Substitutions in an antibody Fv designed against a glutathione S-transferase domain-containing protein

The starting design was an antibody Fv modelled against a glutathione S-transferase domain-containing protein from Bacillota.

Target: MTKLELFYKDVCPYCQKVFRFIDKYNLRDKITFTNISSNPADKDRLIEVGGSVQVPCLFIDDKPMYESSDIIEYLKNNLVK

Starting design: VH: QVQLVQSGAEVKKPGSSVKVSCKASGGTSIGKIISWVRQAPGQGLEWMGWINIKVGNTNYAQKFQGRVIITADESSNTAYMELNSLKSEDTAVYYCAKSELFRSPDDDDDDFYVPAIWGQGTMVTVSS VL: DIVLTQTPLSLPVSLGDQASISCRSSQSLLNDNGNTYLHWYLQKPGQSPKLLIYKVSNRFSGVPDRFSGSGSGTDFTLKISRVEAEDLGVYFCSQGFPARRTTFGAGTKLELK

Co-folded model of the target and the binder:
């Protein structure tokens, strides 16, 4: 099973864009959500593994994908079909 | 103070492979993200790929997918780039570049890595 | 992949001139977070590239303030207010961001008339 972890923060319009897509297609139970505003260790992990603190960022089996449009395209093609 | 020292020049035959090393000197770490960039004689810079050393993730340029292998040995403070199935058009100077983490002075939420420290380059010549 | 087109490819100058180098991207470089990860490098003859400007307009440590970068979206400019001999070489724009493929422009050679 592909492991999906979506990094986000409070007050993030492009994170909300991804959330709206996830909610539209009922994908919440397939994705772990990680808020970097509430946990410094998760922010540090995003930087170390992803290479940037930018959110939204989707880890796909621990590999980073940035940019909301790319993330939505991935979810659409792989989880919605 | 941080220096990246690359292995010496190599002359190779078509169809063979080359493995270039890149070692941090001066008692400093090779870092977390190392990129490899090449430059054919008289030409511009061509990005080949990078490795996140701590995680082992790689990302390769499409042109080199299947021919390039980027690895690192954190214990020896060394990164490597191996290019297989060499052709004459692979004749180039090969650079390693260490990315530095920059924290934006005006935005605490804009930490990112960018290549900043470059090795001296390694000339690889592919000829019959 | 994102194509970066630099103009001019050769820029002859006299010392003391103002110089301007253009970089145009095949698509917008504006990221979700509002930042643009376009960078400038200088490669002096016989040397490795050196980082000059990161994120459009930020000078790297030790880079003189006669260098300035600007632009947004697809159009970017590097300016040198008064060219000095140490500024001669080839200038490359680059776009790159973690998890994304990096690309370079073809270079602009800044040379004496």

Binder residues are labelled heavy or light and numbered sequentially along each chain. The heavy chain sat mainly along target I47 to V53, while light CDR-L1 and CDR-L3 covered the surface around target Q54, Y66, E67 and S68. All structures and binding changes came from computational prediction, and none was measured. Each round modified the baseline, the best design up to that point.

Round 1. The light Y37L mutant looked no different from the baseline in predicted binding and was not kept. The tyrosine had only grazed target Q54, and leucine made no steady contact. Light N31 lost its hydrogen bonds, but new heavy-chain contacts with target I47, K63 and P64 may have compensated.

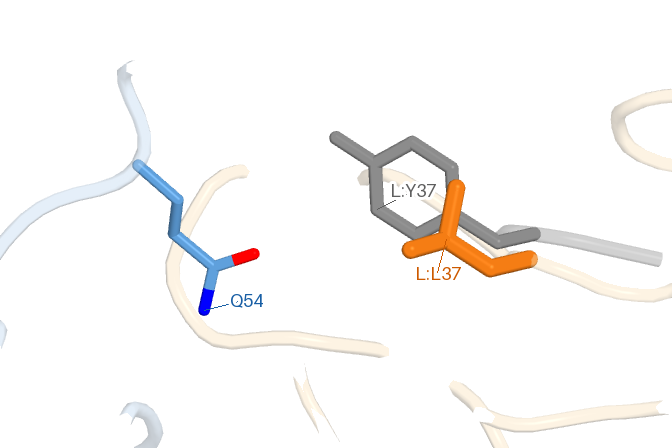
Light Y37L beside target Q54, with the old side chain gray, the new one orange and the target blue. Here and below, any dashes link polar atoms that lie close in one sampled model; a bond that most other predictions lack is treated as absent in the text.

Round 2. In the heavy K32H and heavy D111R variant, the predicted interaction was strengthened, making it the baseline. Histidine traded a salt bridge with target E48 for packing. Arginine kept the packing against target I47 and V53 and the backbone hydrogen bond to V53, although it lay near the positive target K43. These contacts did not readily explain the gain.

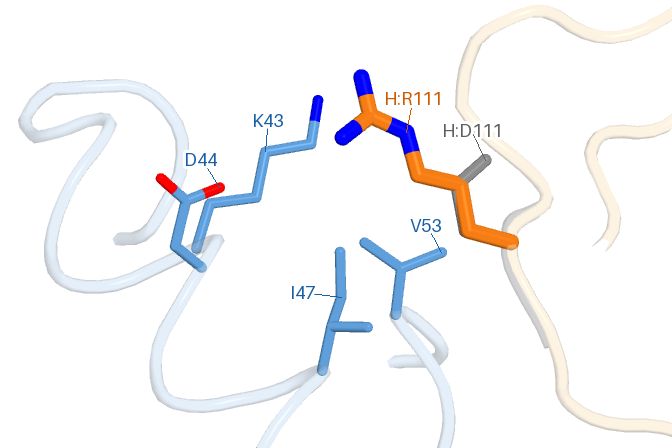
Heavy D111R with target K43, D44, I47 and V53.

Round 3. Light N33D seemed unfavorable to predicted binding. The asparagine had hydrogen-bonded to target Q54, whereas aspartate only rested against it. An amide can donate a hydrogen bond and a carboxylate cannot, which may account for the loss.

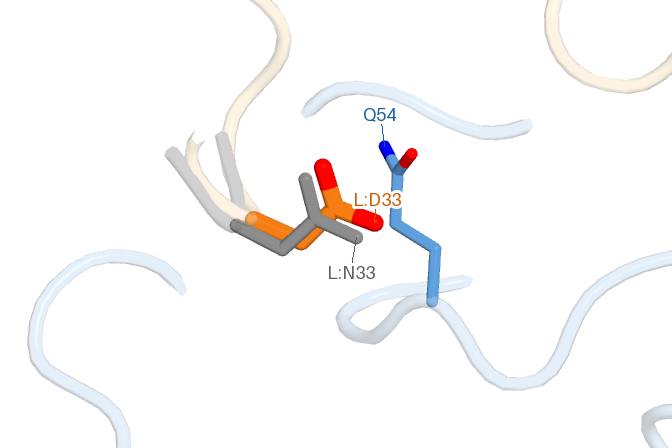
Light N33D beside target Q54.

Round 4. Light D32F with light N33Y gave a large predicted regression. The aspartate had hydrogen-bonded to the side chain and backbone of target S68, and the asparagine to target Q54. The variant could not be placed reliably, so a poor fit of aromatic rings in this polar site was only an inference.

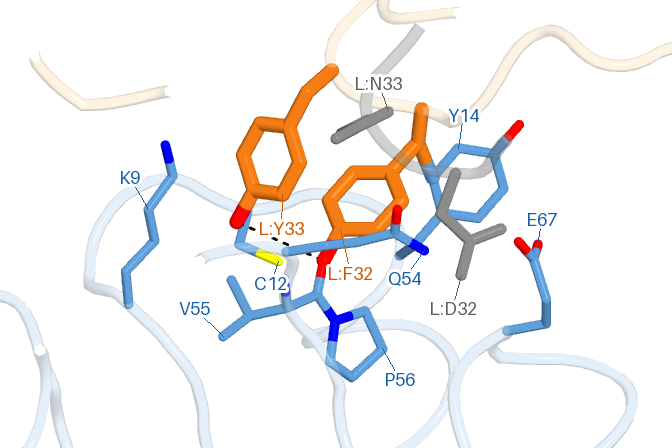
Light D32F and N33Y among target Y14, Q54, V55, P56 and E67.

Round 5. The light F97N mutant was expected to bind less tightly than the baseline. The ring had lain against target S52, Q54 and Y66, while the smaller, polar asparagine scarcely reached Q54. Neighboring light P98 also lost packing, suggesting that the ring helped seat CDR-L3.

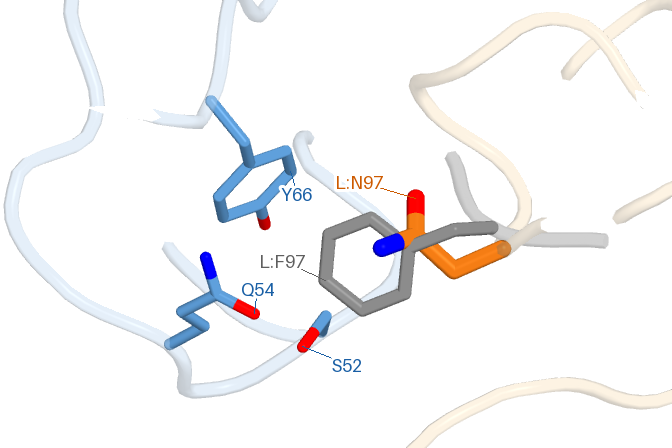
Light F97N with target S52, Q54 and Y66.

Round 6. The mutant combining heavy R111N and light F97N looked like a large step backward in the prediction. It gave up the arginine against target I47 and V53 and the ring against target Y66, and no dependable pose emerged. Since light F97N alone had cost less, removing the arginine probably added to the damage.

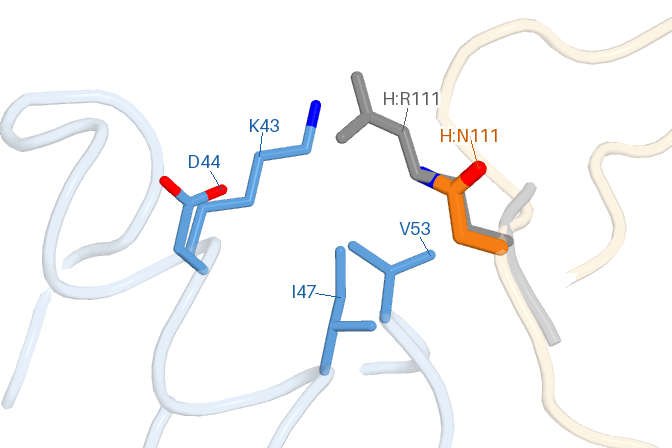
Heavy R111N with target K43, D44, I47 and V53.

Round 7. In the light N33T and light F97V variant, the modelled interaction was weakened. Threonine touched target Q54 without the former hydrogen bond, and valine retained target Y66 but lost S52 and Q54. Either substitution could have been responsible, and added heavy-chain contacts apparently did not compensate.

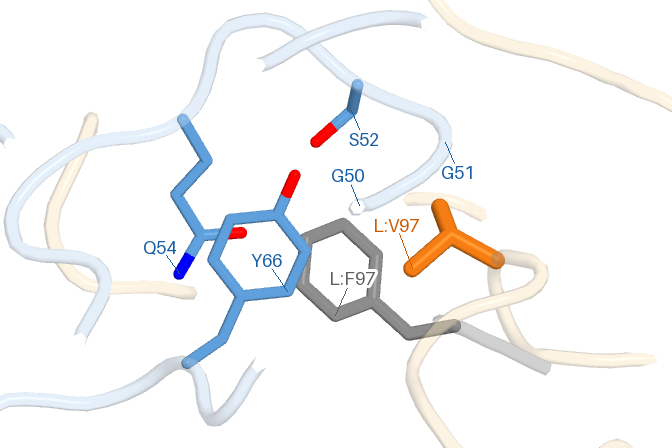
Light F97V with target G50, G51, S52, Q54 and Y66.

Round 8. Light A99V appeared favorable to predicted binding and was carried forward. Alanine had touched target P64, whereas the larger valine packed against target Q54, Y66 and E67. Light F97 lost its packing, heavy F112 met target S52, and heavy Y113 regained a backbone hydrogen bond to target G51. The benefit may therefore have involved a resettling of both chains as well as added nonpolar surface.

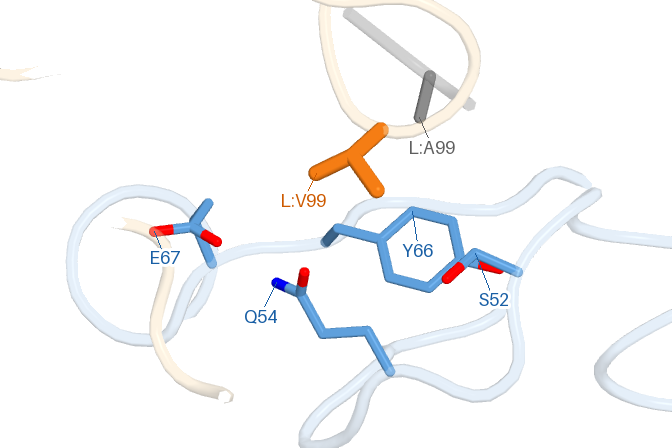
Light A99V with target S52, Q54, Y66 and E67, the old binder overlaid on the new pose.

Round 9. Light N33D, made in the updated baseline, gave essentially no change in predicted binding and was not kept. Both side chains simply packed against target Q54. Unlike in round 3, the asparagine had no hydrogen bond to lose, which probably explained the tolerance.

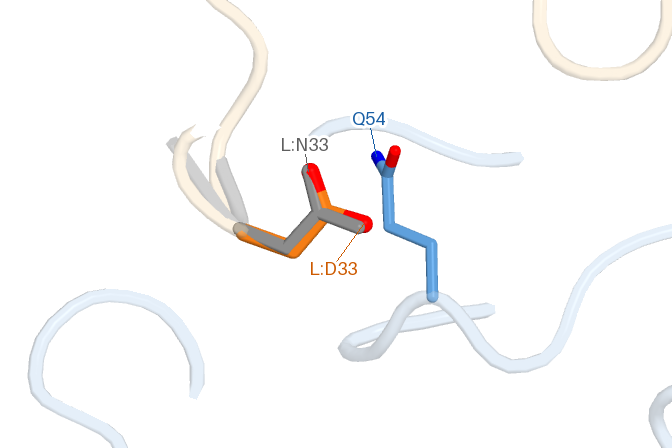
Light N33D next to target Q54.

Round 10. The light N33S mutant was expected to bind more tightly and became the baseline. Serine kept the packing against target Q54 and restored a hydrogen bond to it. Light D32 and light Y37 gained packing on target Q54 and S52, respectively, as though the shorter side chain let CDR-L1 settle closer.

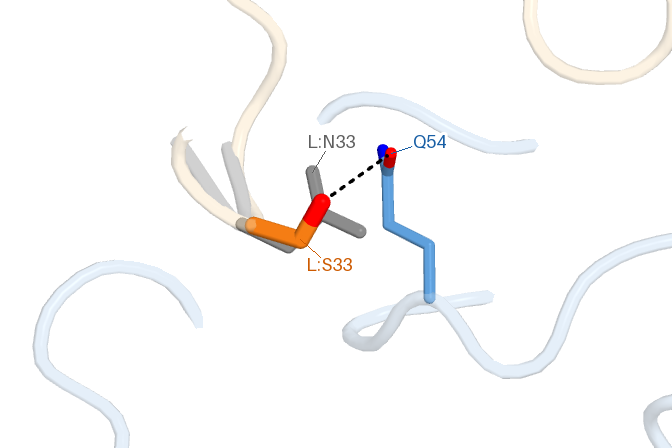
Light N33S beside target Q54.

Round 11. The heavy D110A and light S33R mutant looked far poorer in predicted binding. Heavy position 110 only brushed target V53 before and after. The arginine lost serine's hydrogen bond to target Q54 and brought positive charge near target K9, making it the likelier cause, although neither substitution was tested alone.

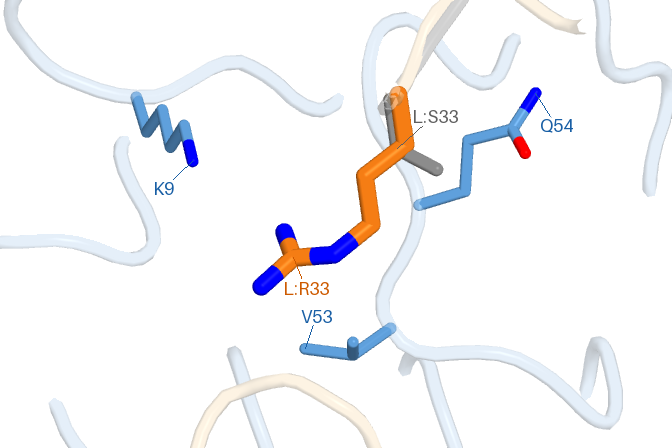
Light S33R with target K9, V53 and Q54.

Round 12. In the light D32T variant, the computed interaction was greatly weakened. Aspartate had packed against target Y14, Q54, P56 and E67 and hydrogen-bonded to target S68 and E67. Threonine kept only the Y14 contact and bonded instead to the backbone of target V55, while light S33 lost its bond to target Q54. The carboxylate's hydrogen bonding apparently outweighed any repulsion from target E67.

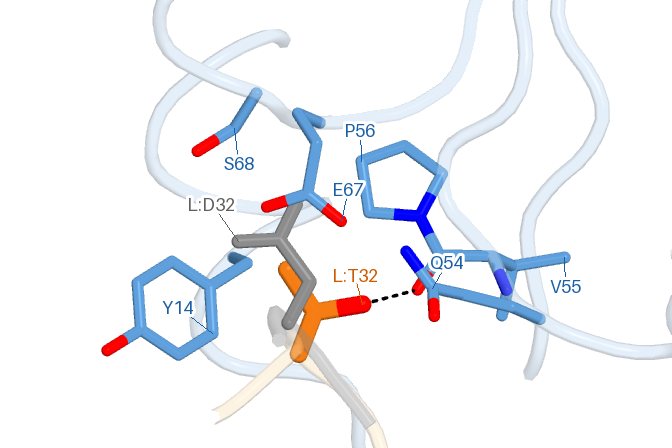
Light D32T among target Y14, Q54, V55, P56, E67 and S68.

Round 13. Heavy F112M with light Y37F seemed unfavorable to modelled binding. Methionine preserved the packing on target S52. Phenylalanine, lacking the tyrosine hydroxyl, lost a hydrogen bond to that serine and hardly touched it. This pointed to the light-chain substitution without isolating it.

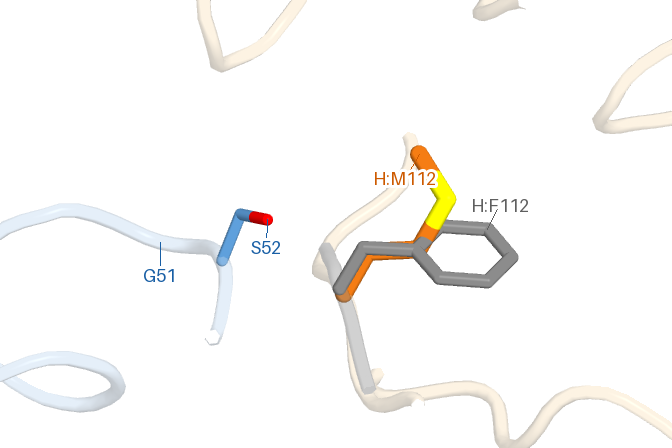
Heavy F112M with target G51 and S52.

Round 14. Heavy F112Y with light D32G produced a steep predicted regression. Tyrosine still lay against target S52, but glycine, having no side chain, gave up the hydrogen bonds to target S68 and left only glancing contacts. The resemblance to round 12 suggested that losing the aspartate was the main cause.

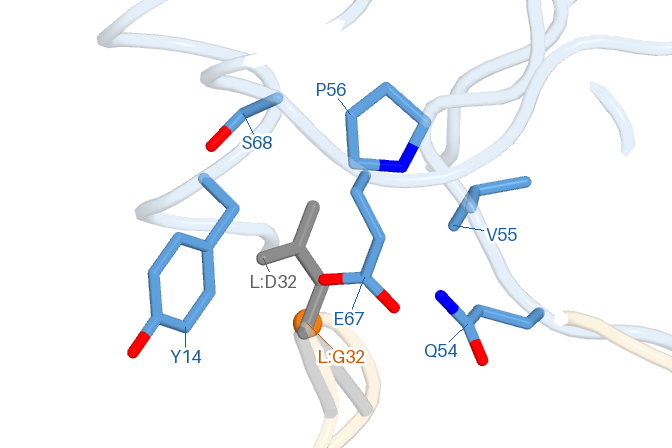
Light D32G among target Y14, Q54, V55, P56, E67 and S68.

Round 15. The heavy R111D mutant was expected to bind less tightly than the baseline. By this stage the arginine formed a salt bridge with target D44. The reversion removed that bridge while keeping the contact with target I47 and the backbone bond to target V53. Nearby heavy-chain aspartates gained salt bridges to target K9 and K43, but these apparently did not make up the difference.

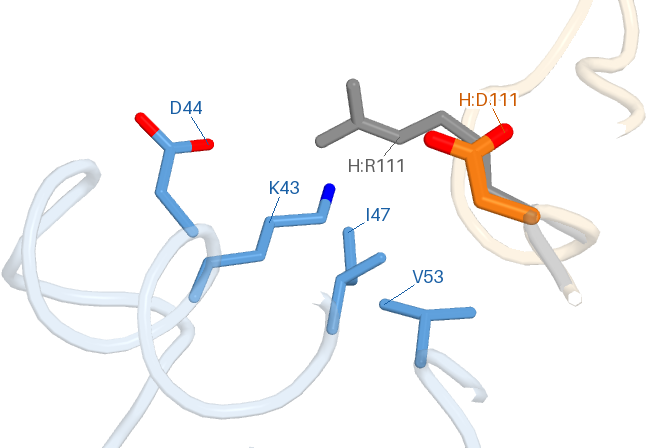
Heavy R111D with target K43, D44, I47 and V53.

Round 16. The heavy Y113L and light N31D mutant looked like a major setback in the prediction. The tyrosine had rested on target G51 with a hydrogen bond between their backbones, and the asparagine had hydrogen-bonded to target Q54. The new pose was too uncertain to show which change mattered.

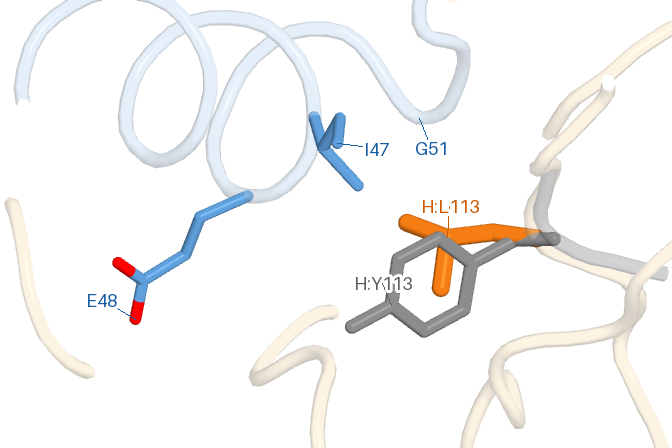
Heavy Y113L with target I47, E48 and G51.

Round 17. In the heavy I33L and light R100K variant, the predicted interaction was strengthened, and both substitutions were retained. Heavy position 33 remained at the fringe of target G51, and lysine packed against target E67 without arginine's salt bridge. Neither local change explained the gain. Elsewhere, heavy Y113 reached target I47, and light N35 replaced light N31 and S33 in hydrogen-bonding to target Q54.

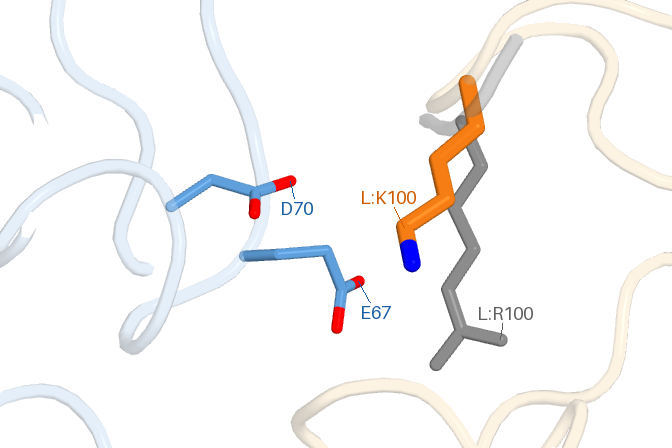
Light R100K with target E67 and D70.

Round 18. Light S33D appeared strongly unfavorable to predicted binding. Serine now hydrogen-bonded to the backbone of target V55, whereas aspartate merely packed against target Q54. The salt bridge from heavy R111 to target D44 also disappeared, suggesting that the larger, charged side chain disturbed the wider pose.

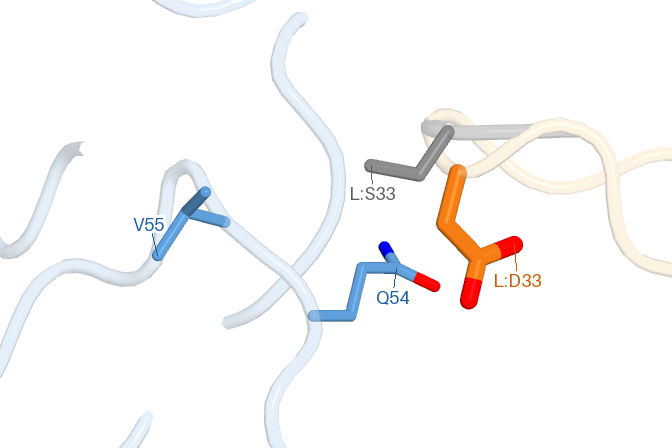
Light S33D with target Q54 and V55.

The best design was that of round 17, which was predicted to bind far better than the start and had a confidently modelled interface. It carried heavy K32H, I33L and D111R with light N33S, A99V and R100K.

Final design: VH: QVQLVQSGAEVKKPGSSVKVSCKASGGTSIGHLISWVRQAPGQGLEWMGWINIKVGNTNYAQKFQGRVIITADESSNTAYMELNSLKSEDTAVYYCAKSELFRSPDDDDDRFYVPAIWGQGTMVTVSS VL: DIVLTQTPLSLPVSLGDQASISCRSSQSLLNDSGNTYLHWYLQKPGQSPKLLIYKVSNRFSGVPDRFSGSGSGTDFTLKISRVEAEDLGVYFCSQGFPVKRTTFGAGTKLELK

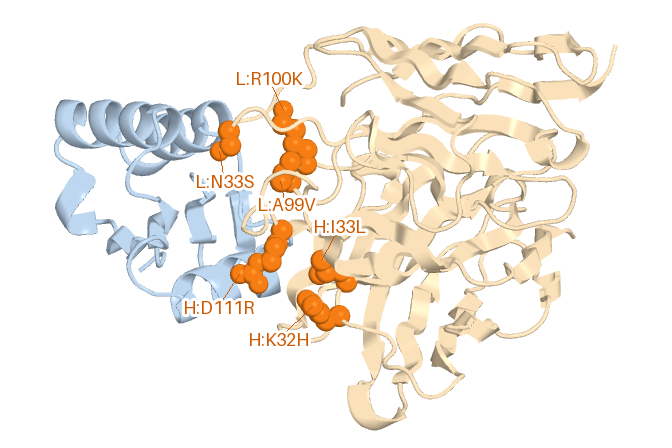
The final complex, with the target pale blue, the binder pale orange and side chains differing from the start as orange spheres.

Overall, the predictions favored compact polar side chains where CDR-L1 met the target: aspartate at light 32 to hydrogen-bond with target S68, and serine at light 33 to bond with target Q54 or the V55 backbone. They also favored a nonpolar valine at light 99 against target Y66, and a long, positive arginine at heavy 111 spanning target I47 and D44. Support for heavy Y113 on target G51, the light Y37 hydroxyl at target S52, and heavy H32, heavy L33 and light K100 was less direct, resting on paired substitutions.

The predictions argued against replacing light D32, against bulky or charged residues at light 33, and against shrinking light F97 while its ring packed on the target. The cost of a substitution depended on the baseline: aspartate at light 33 was neutral when it displaced no hydrogen bond and unfavorable whenever it did.